# Antibody variants against a Runella viral A-type inclusion protein

The target is the viral A-type inclusion protein from Runella, possibly a single domain of it: MKIKLIVVCCVALVSSCGQDKAAVENAEKEVFAIHDEIMPQMSQLMEYKNGLSIEITKLDSLLKIKSNDSLQKRKDEALAISTTLQEADKGMMDWMHDYRGDSLKALGSEEAIKAMSAEKTKINTVREKMREGMDKAKTFLGK

Starting antibody Fv, numbered sequentially along each chain (H: heavy, L: light; target residues have no prefix): VH: EVQLVESGGGLVQPGGSLRLSCAASGYDLYVFALHWVRQAPGKGLEWVGYNLAFRRKTNYNEKFKGRFTISSDKSKNTAYLQMNSLRAEDTAVYYCSRSEYYGQLAYWGQGTLVTVSS VL: DIQMTQSPSSLSASVGDRVTITCRASQAISNYLAWYQQKPGKAPKLLIYSASKLQTGVPSRFSGSGSGTDFTLTISSLQPEDFATYYCQESKGYPFTFGQGTKVEIK

This is the structural model for those sequences.
């Protein structure tokens, strides 16, 4: 019984395994497409973080001289944007550090595709956080 | 602070083997491409290849494929260049370098000299 | 493989001069072009990436321009510390290739 099932599965699955392997590889390609889109933007993200840090330092100096509600609001906004950018940076580094493509591809084909879809969702969340922070930083710094 | 330190260079006979190390600090080598670049005395720069451990990807200049192997050890935060079947024309300073997001080589070690001579 | 051709191979200039070094790719590389400075006995130092973006900590007298196949590094006012060899490098494809270098000597 096991031998007959194994032989039938191998013959039918050899062709199906080839197609399933390609589907898993294509799903991983979609994950990396998001990573490869946002990775080049990390230089600009770091430039915005630096610009926000400079502005916060300037605002701190002014606020030590005299209390000002408008300047405090601007500082609070700069801190919030800086936090968003830091979360995007950390999210990218953590995702790359945690990604185990070989382990995910060693699952059965259905499980591997589901796992790749979950990884795609994770990296897309990083992309969304980056876009949000970058857009806000650009407007805030007048760039 | 990102730092890269090469070691393992020296004098070796033709046909010999040598393993170079690149110890990385200030960042996780696992998530960035680590390149090897060489420079023969009085000559220009020549790309050897890279390893990107998180994607399990290694790429070689075809000129060296089969003789040179690039690898890394995550636990030691160290990359390696294994050189086999060495020839006199492999005499060079060997640098390791981390590329950034556009393929620019932003961080370099000091280099280690390999001399292949009888 | 992409060939990178630098011009000139060497030049002599005085402090304060405007220096221009060119790099031509054998095929289009978009803006995947970097410039490096190398002093004797030292590793290369990145100056410019993405053809025109200044690396952090590099003096503003350095600038890069170009796209496609023709690229230029300009030093607007040469300083004594700019005496070095300069290399371009493409990162469009593998293998990464470098120009042969341009040696800048101070008169």
């Amino acid at each position: 019984m096991k031998i007959k099932l194994i032989v039938v599965c191998c013959v039918a699955l050899v062709s199906s395994c080839g197609q399933d392997k390609a589907a898993v590889e294509n799903a991983e390609k979609e994950v990396f497409a998001i990573h490869d889109e946002i990775m080049p933007q990390m230089s600009q993200l770091m430039e915005y973080k630096n610009g926000l840090s400079i502005e916060i330092t300037k605002l701190d100096s002014l606020l030590k001289i005299k209390s000002n509600d408008s300047l405090q609001k601007r500082k609070d906004e700069a801190l919030a944007i800086s936090t968003t950018l830091q979360e995007a940076d950390k999210g990218m580094m953590d995702w790359m550090h945690d990604y185990r493509g070989d382990s995910l591809k060693a699952l059965g084909s259905e499980e591997a595709i589901k796992a790749m879809s979950a990884e795609k969702t994770k990296i897309n969340t990083v992309r969304e956080k980056m876009r949000e922070g970058m857009d806000k930083a650009k407007t805030f710094l007048g760039k | 602070e990102v730092q890269l330190v090469e070691s393992g260079g020296g004098l070796v006979q033709p046909g010999g083997s040598l393993r170079l190390s690149c110890a990385a600090s200030g960042y996780d080598l696992y998530v960035f491409a680590l390149h090897w670049v060489r420079q023969a005395p009085g000559k220009g720069l020549e790309w050897v290849g890279y390893n990107l451990a998180f994607r399990r990807k290694t790429n070689y200049n075809e000129k060296f494929k089969g003789r040179f192997t690039i690898s890394s050890d995550k636990s030691k935060n160290t990359a390696y260049l294994q050189m086999n079947s060495l020839r006199a024309e492999d005499t060079a300073v060997y640098y390791c370098s981390r590329s950034e997001y556009y393929g620019q080589l932003a961080y370099w070690g000091q280099g280690t000299l390999v001399t292949v001579s009888s | 493989d992409i060939q990178m051709t630098q011009s000139p191979s060497s030049l002599s200039a005085s402090v304060g001069d405007r220096v221009t070094i060119t790099c031509r790719a054998s095929q289009a590389i978009s803006n995947y072009l970097a410039w490096y400075q190398q002093k004797p006995g030292k590793a290369p130092k990145l100056l410019i990436y993405s053809a025109s973006k200044l690396q952090t900590g590099v003096p503003s007298r350095f600038s890069g321009s170009g796209s496609g196949t023709d690229f230029t590094l300009t030093i607007s006012s040469l300083q004594p510390e700019d005496f070095a060899t300069y290399y371009c490098q493409e990162s469009k494809g593998y293998p990464f290739t470098f120009g042969q270098g341009t040696k800048v000597e101070i008169k």

Every structure and change in binding here is computed, not measured.

## CDR-H1 and CDR-H2

Owing to H:V31M, the complex is predicted to weaken. The valine, in CDR-H1, rests against M96 and H97 on a target helix. With methionine, the antibody cannot be placed reliably, so a longer side chain may fit poorly here. The starting design remains the running best.

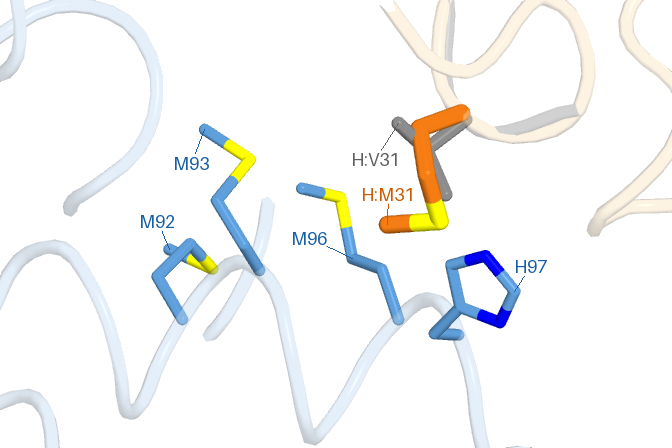
H:V31M, laid onto the earlier design's pose near M96 and H97, with the old side chain gray, the new one orange and target residues blue. In every panel, a dashed line is a polar contact in that particular model; the text goes by what most predictions agree on, which may be fewer bonds.

H:R56Y makes predicted binding about the same. The CDR-H2 arginine forms a salt bridge with D102, whereas tyrosine lies against G101 and D102. Either the ring compensates or the charge pair contributes little. Arginine stays.

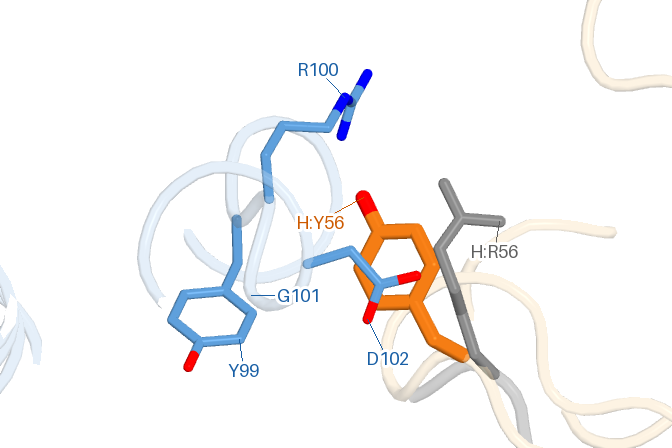
H:R56Y beside G101 and D102.

The H:Y30S variant is expected to gain affinity. The CDR-H1 tyrosine touches H97 and hydrogen-bonds to R100, while serine makes no lasting contact. Elsewhere, H:Y101 picks up S43, so removing the bulky ring may let the antibody settle more favorably. This variant becomes the running best.

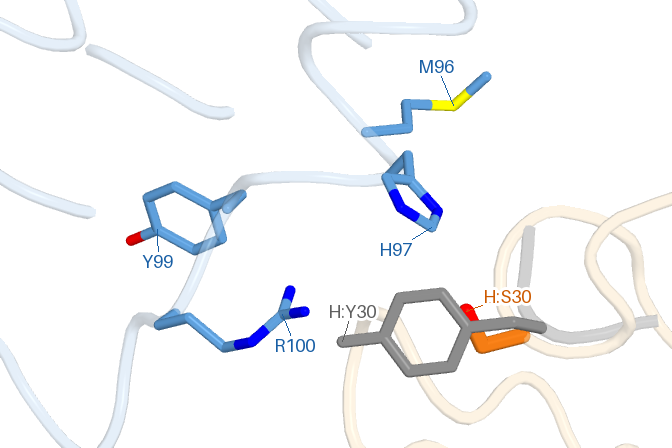
H:Y30S near H97 and R100.

According to the prediction, the H:V31F variant binds far worse than the running best. Valine sits against M96, but phenylalanine leaves the antibody's position uncertain. Both are hydrophobic, which points to size or shape as the problem. The swap is dropped.

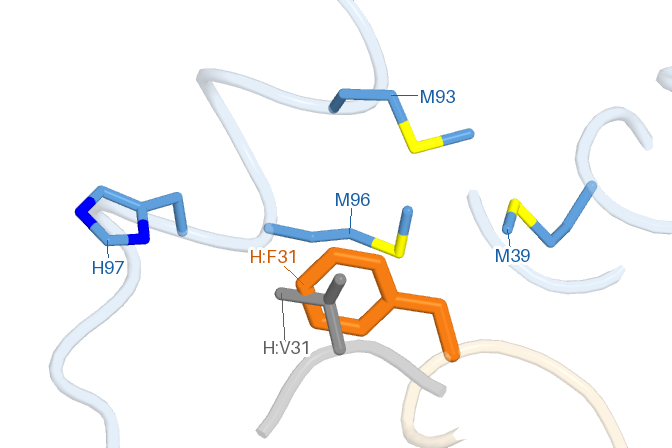
H:V31F with M39, M93, M96 and H97.

## CDR-H3 and CDR-H1 against the helices

H:Y102E, in CDR-H3, strengthens predicted binding. Tyrosine only leans on S43; glutamate preserves that contact and adds a hydrogen bond. A carboxylate is a good acceptor for a serine hydroxyl, which plausibly explains the gain. The swap joins H:Y30S in the running best.

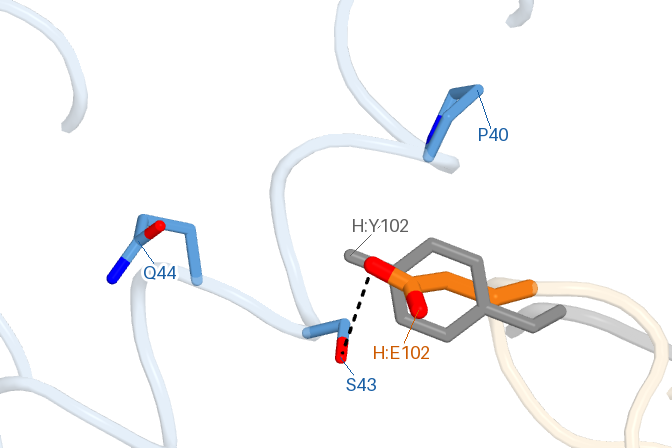
H:Y102E near P40, S43 and Q44.

Computed against the running best, H:Y101H is negative for binding. This CDR-H3 tyrosine spreads across M39, M42, S43, M46 and M93. Histidine hydrogen-bonds to the M39 backbone and touches M39 and P40, but gives up the other methionines, and H:E102 no longer nestles against S43. The new bond apparently cannot repay the lost hydrophobic contact, and tyrosine stays.

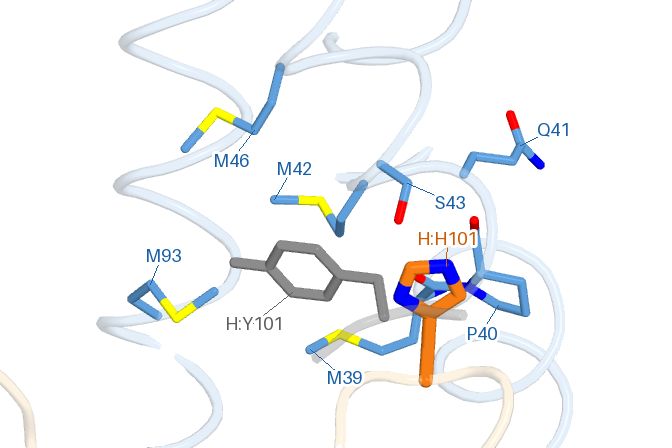
H:Y101H among M39, P40, M42, M46 and M93.

Owing to H:V31L, the modelled complex weakens. Leucine reaches both M96 and H97, where the running best's valine touches only M96, but the hydrogen bond from H:E102 to S43 disappears. Even slight extra bulk may shift the antibody enough to disturb another loop. Valine is retained.

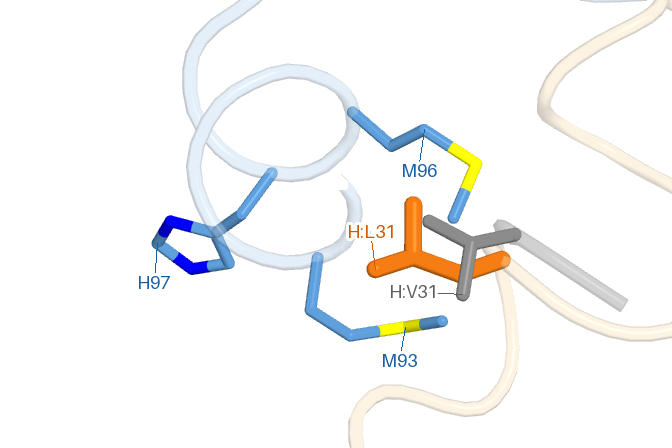
H:V31L beside M93, M96 and H97.

## The light chain

L:K53L makes predicted binding weaker. In the running best, this CDR-L2 lysine lies along E47 and forms a salt bridge with it. Leucine only grazes E47 and has no charge to offer, the likely reason for the loss. Lysine stays.

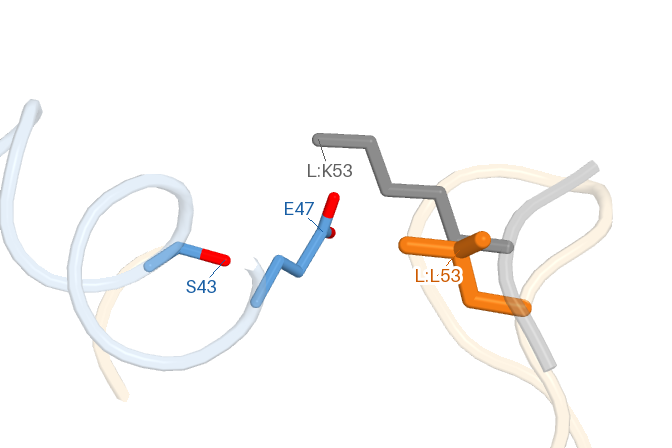
L:K53L near S43 and E47.

The L:G93S variant is expected to keep roughly the affinity of the running best. Neither glycine nor serine engages the target from this CDR-L3 position, so the added hydroxyl seems to have little to do. The swap is not carried forward.

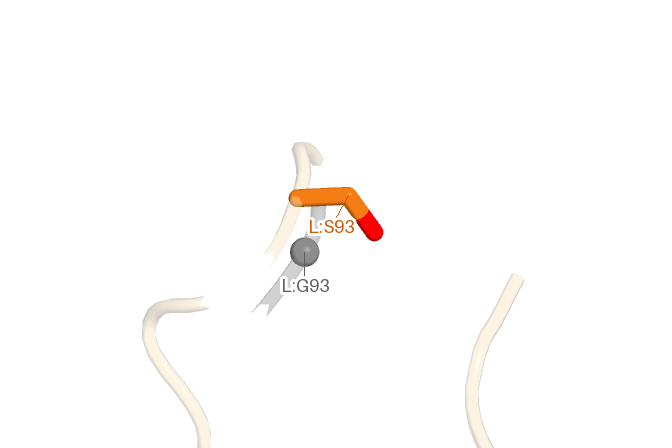
L:G93S, with no target residue close enough to draw.

## In and around the heavy-chain contacts

According to the prediction, the H:K57E variant binds better than the running best. Neither residue holds a contact with the target, so contacts do not explain the gain. Reversing a charge next to H:R55 and H:R56 might steady CDR-H2, though that is conjecture. The running best now includes this swap.

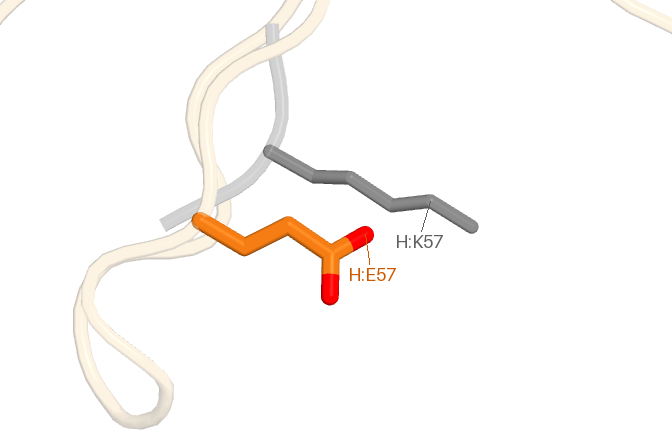
H:K57E, with no target residue within drawing range.

H:V31G greatly weakens predicted binding. Valine touches M96 and H97 in the running best, while glycine hardly reaches M96. Removing the side chain probably leaves a gap and loosens the loop. With methionine, phenylalanine and leucine also faring worse, the site appears to need valine's compact, branched shape, and valine remains.

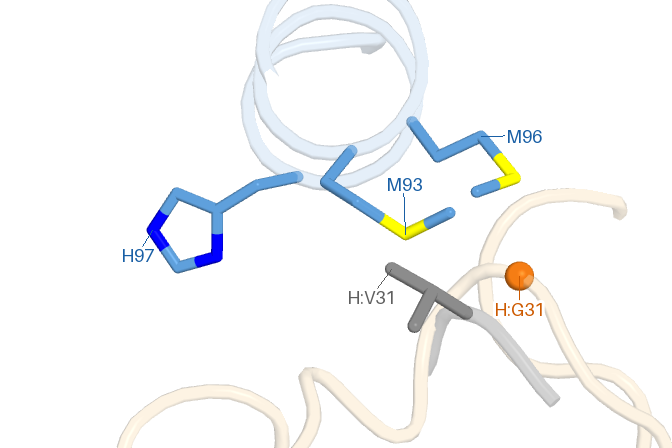
H:V31G near M93, M96 and H97.

Computed against the running best, H:R56H is essentially flat for binding. Histidine still touches D102 but forms no salt bridge, and H:D28 and H:V31 stop resting against H97. As with tyrosine at this position, the charge pair looks dispensable. Without a gain, arginine is kept.

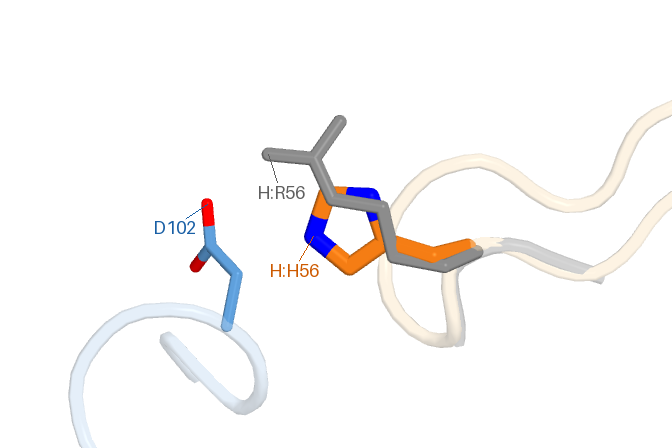
H:R56H beside D102.

Owing to H:S99T, the complex is predicted to strengthen. Neither side chain contacts the target consistently from this CDR-H3 position, but H:E102 gains contact with P40. Threonine's extra methyl group may shape the loop so that its neighbors sit better. The swap enters the running best.

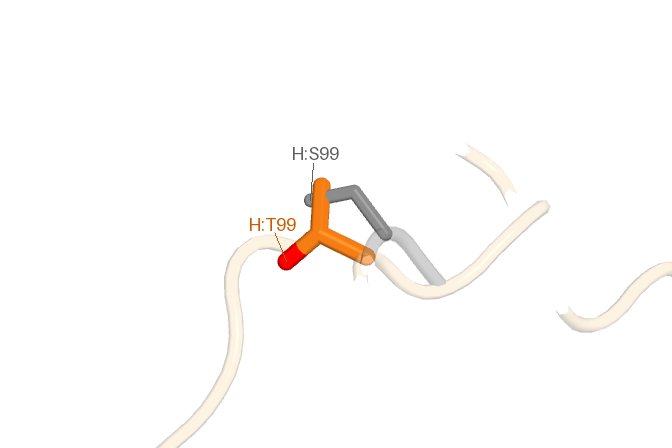
H:S99T, with no target residue near enough to show.

H:Y101I makes predicted binding much weaker. Tyrosine covers M39, M42 and M46, whereas isoleucine reaches only M42 and S43. H:F32 also loses M39 and H:E102 loses P40, and a new contact between framework H:K74 and R100 does not make up for it. Taken with the histidine result, this suggests that the methionines favor a large aromatic ring over either a smaller ring or an aliphatic chain. Tyrosine stays.

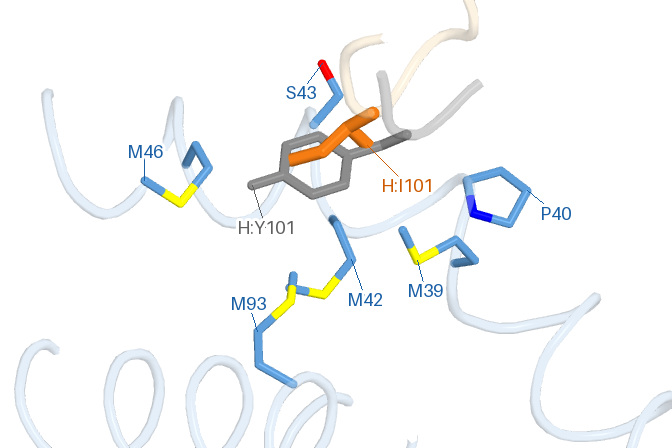
H:Y101I among M39, M42, S43 and M46.

## The whole interface

The best design overall carries H:Y30S + H:K57E + H:S99T + H:Y102E. It is predicted to bind far better than the start, with a confidently modelled interface.

Final sequences: VH: EVQLVESGGGLVQPGGSLRLSCAASGYDLSVFALHWVRQAPGKGLEWVGYNLAFRRETNYNEKFKGRFTISSDKSKNTAYLQMNSLRAEDTAVYYCSRTEYEGQLAYWGQGTLVTVSS VL: DIQMTQSPSSLSASVGDRVTITCRASQAISNYLAWYQQKPGKAPKLLIYSASKLQTGVPSRFSGSGSGTDFTLTISSLQPEDFATYYCQESKGYPFTFGQGTKVEIK

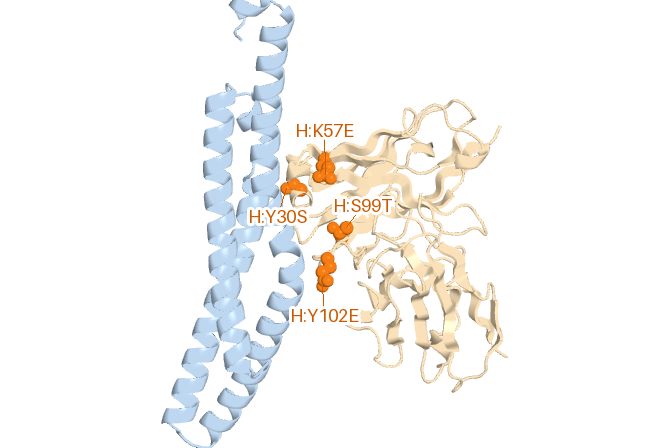
The final complex, with the target pale blue, the antibody pale orange and the side chains that differ from the start as orange spheres.

The predictions favor close hydrophobic contact with the target's methionine-rich helices. That means a large aromatic, tyrosine, at H:101 against M39, M42 and M46, and a compact valine at H:31 against M96 and H97. H:F32 adds contact with M39 and M93, and H:F54 with H35, W95, M96 and Y99, although neither position was varied.

Among the polar contacts, the predictions favor glutamate at H:102 to hydrogen-bond with S43, and lysine over leucine at L:53, where it paired with E47. H:D28 bonds to H97 and H:R55 to H35 and D36, both untested by swaps. Opposite D102, arginine, tyrosine and histidine serve about equally at H:56. Positions without direct contact matter too, with serine preferred at H:30, glutamate at H:57 and threonine at H:99.

The changes that the predictions disfavor are enlarging or removing the H:31 side chain, trading the H:101 tyrosine for something smaller, and replacing the charge at L:53 with a hydrophobic group.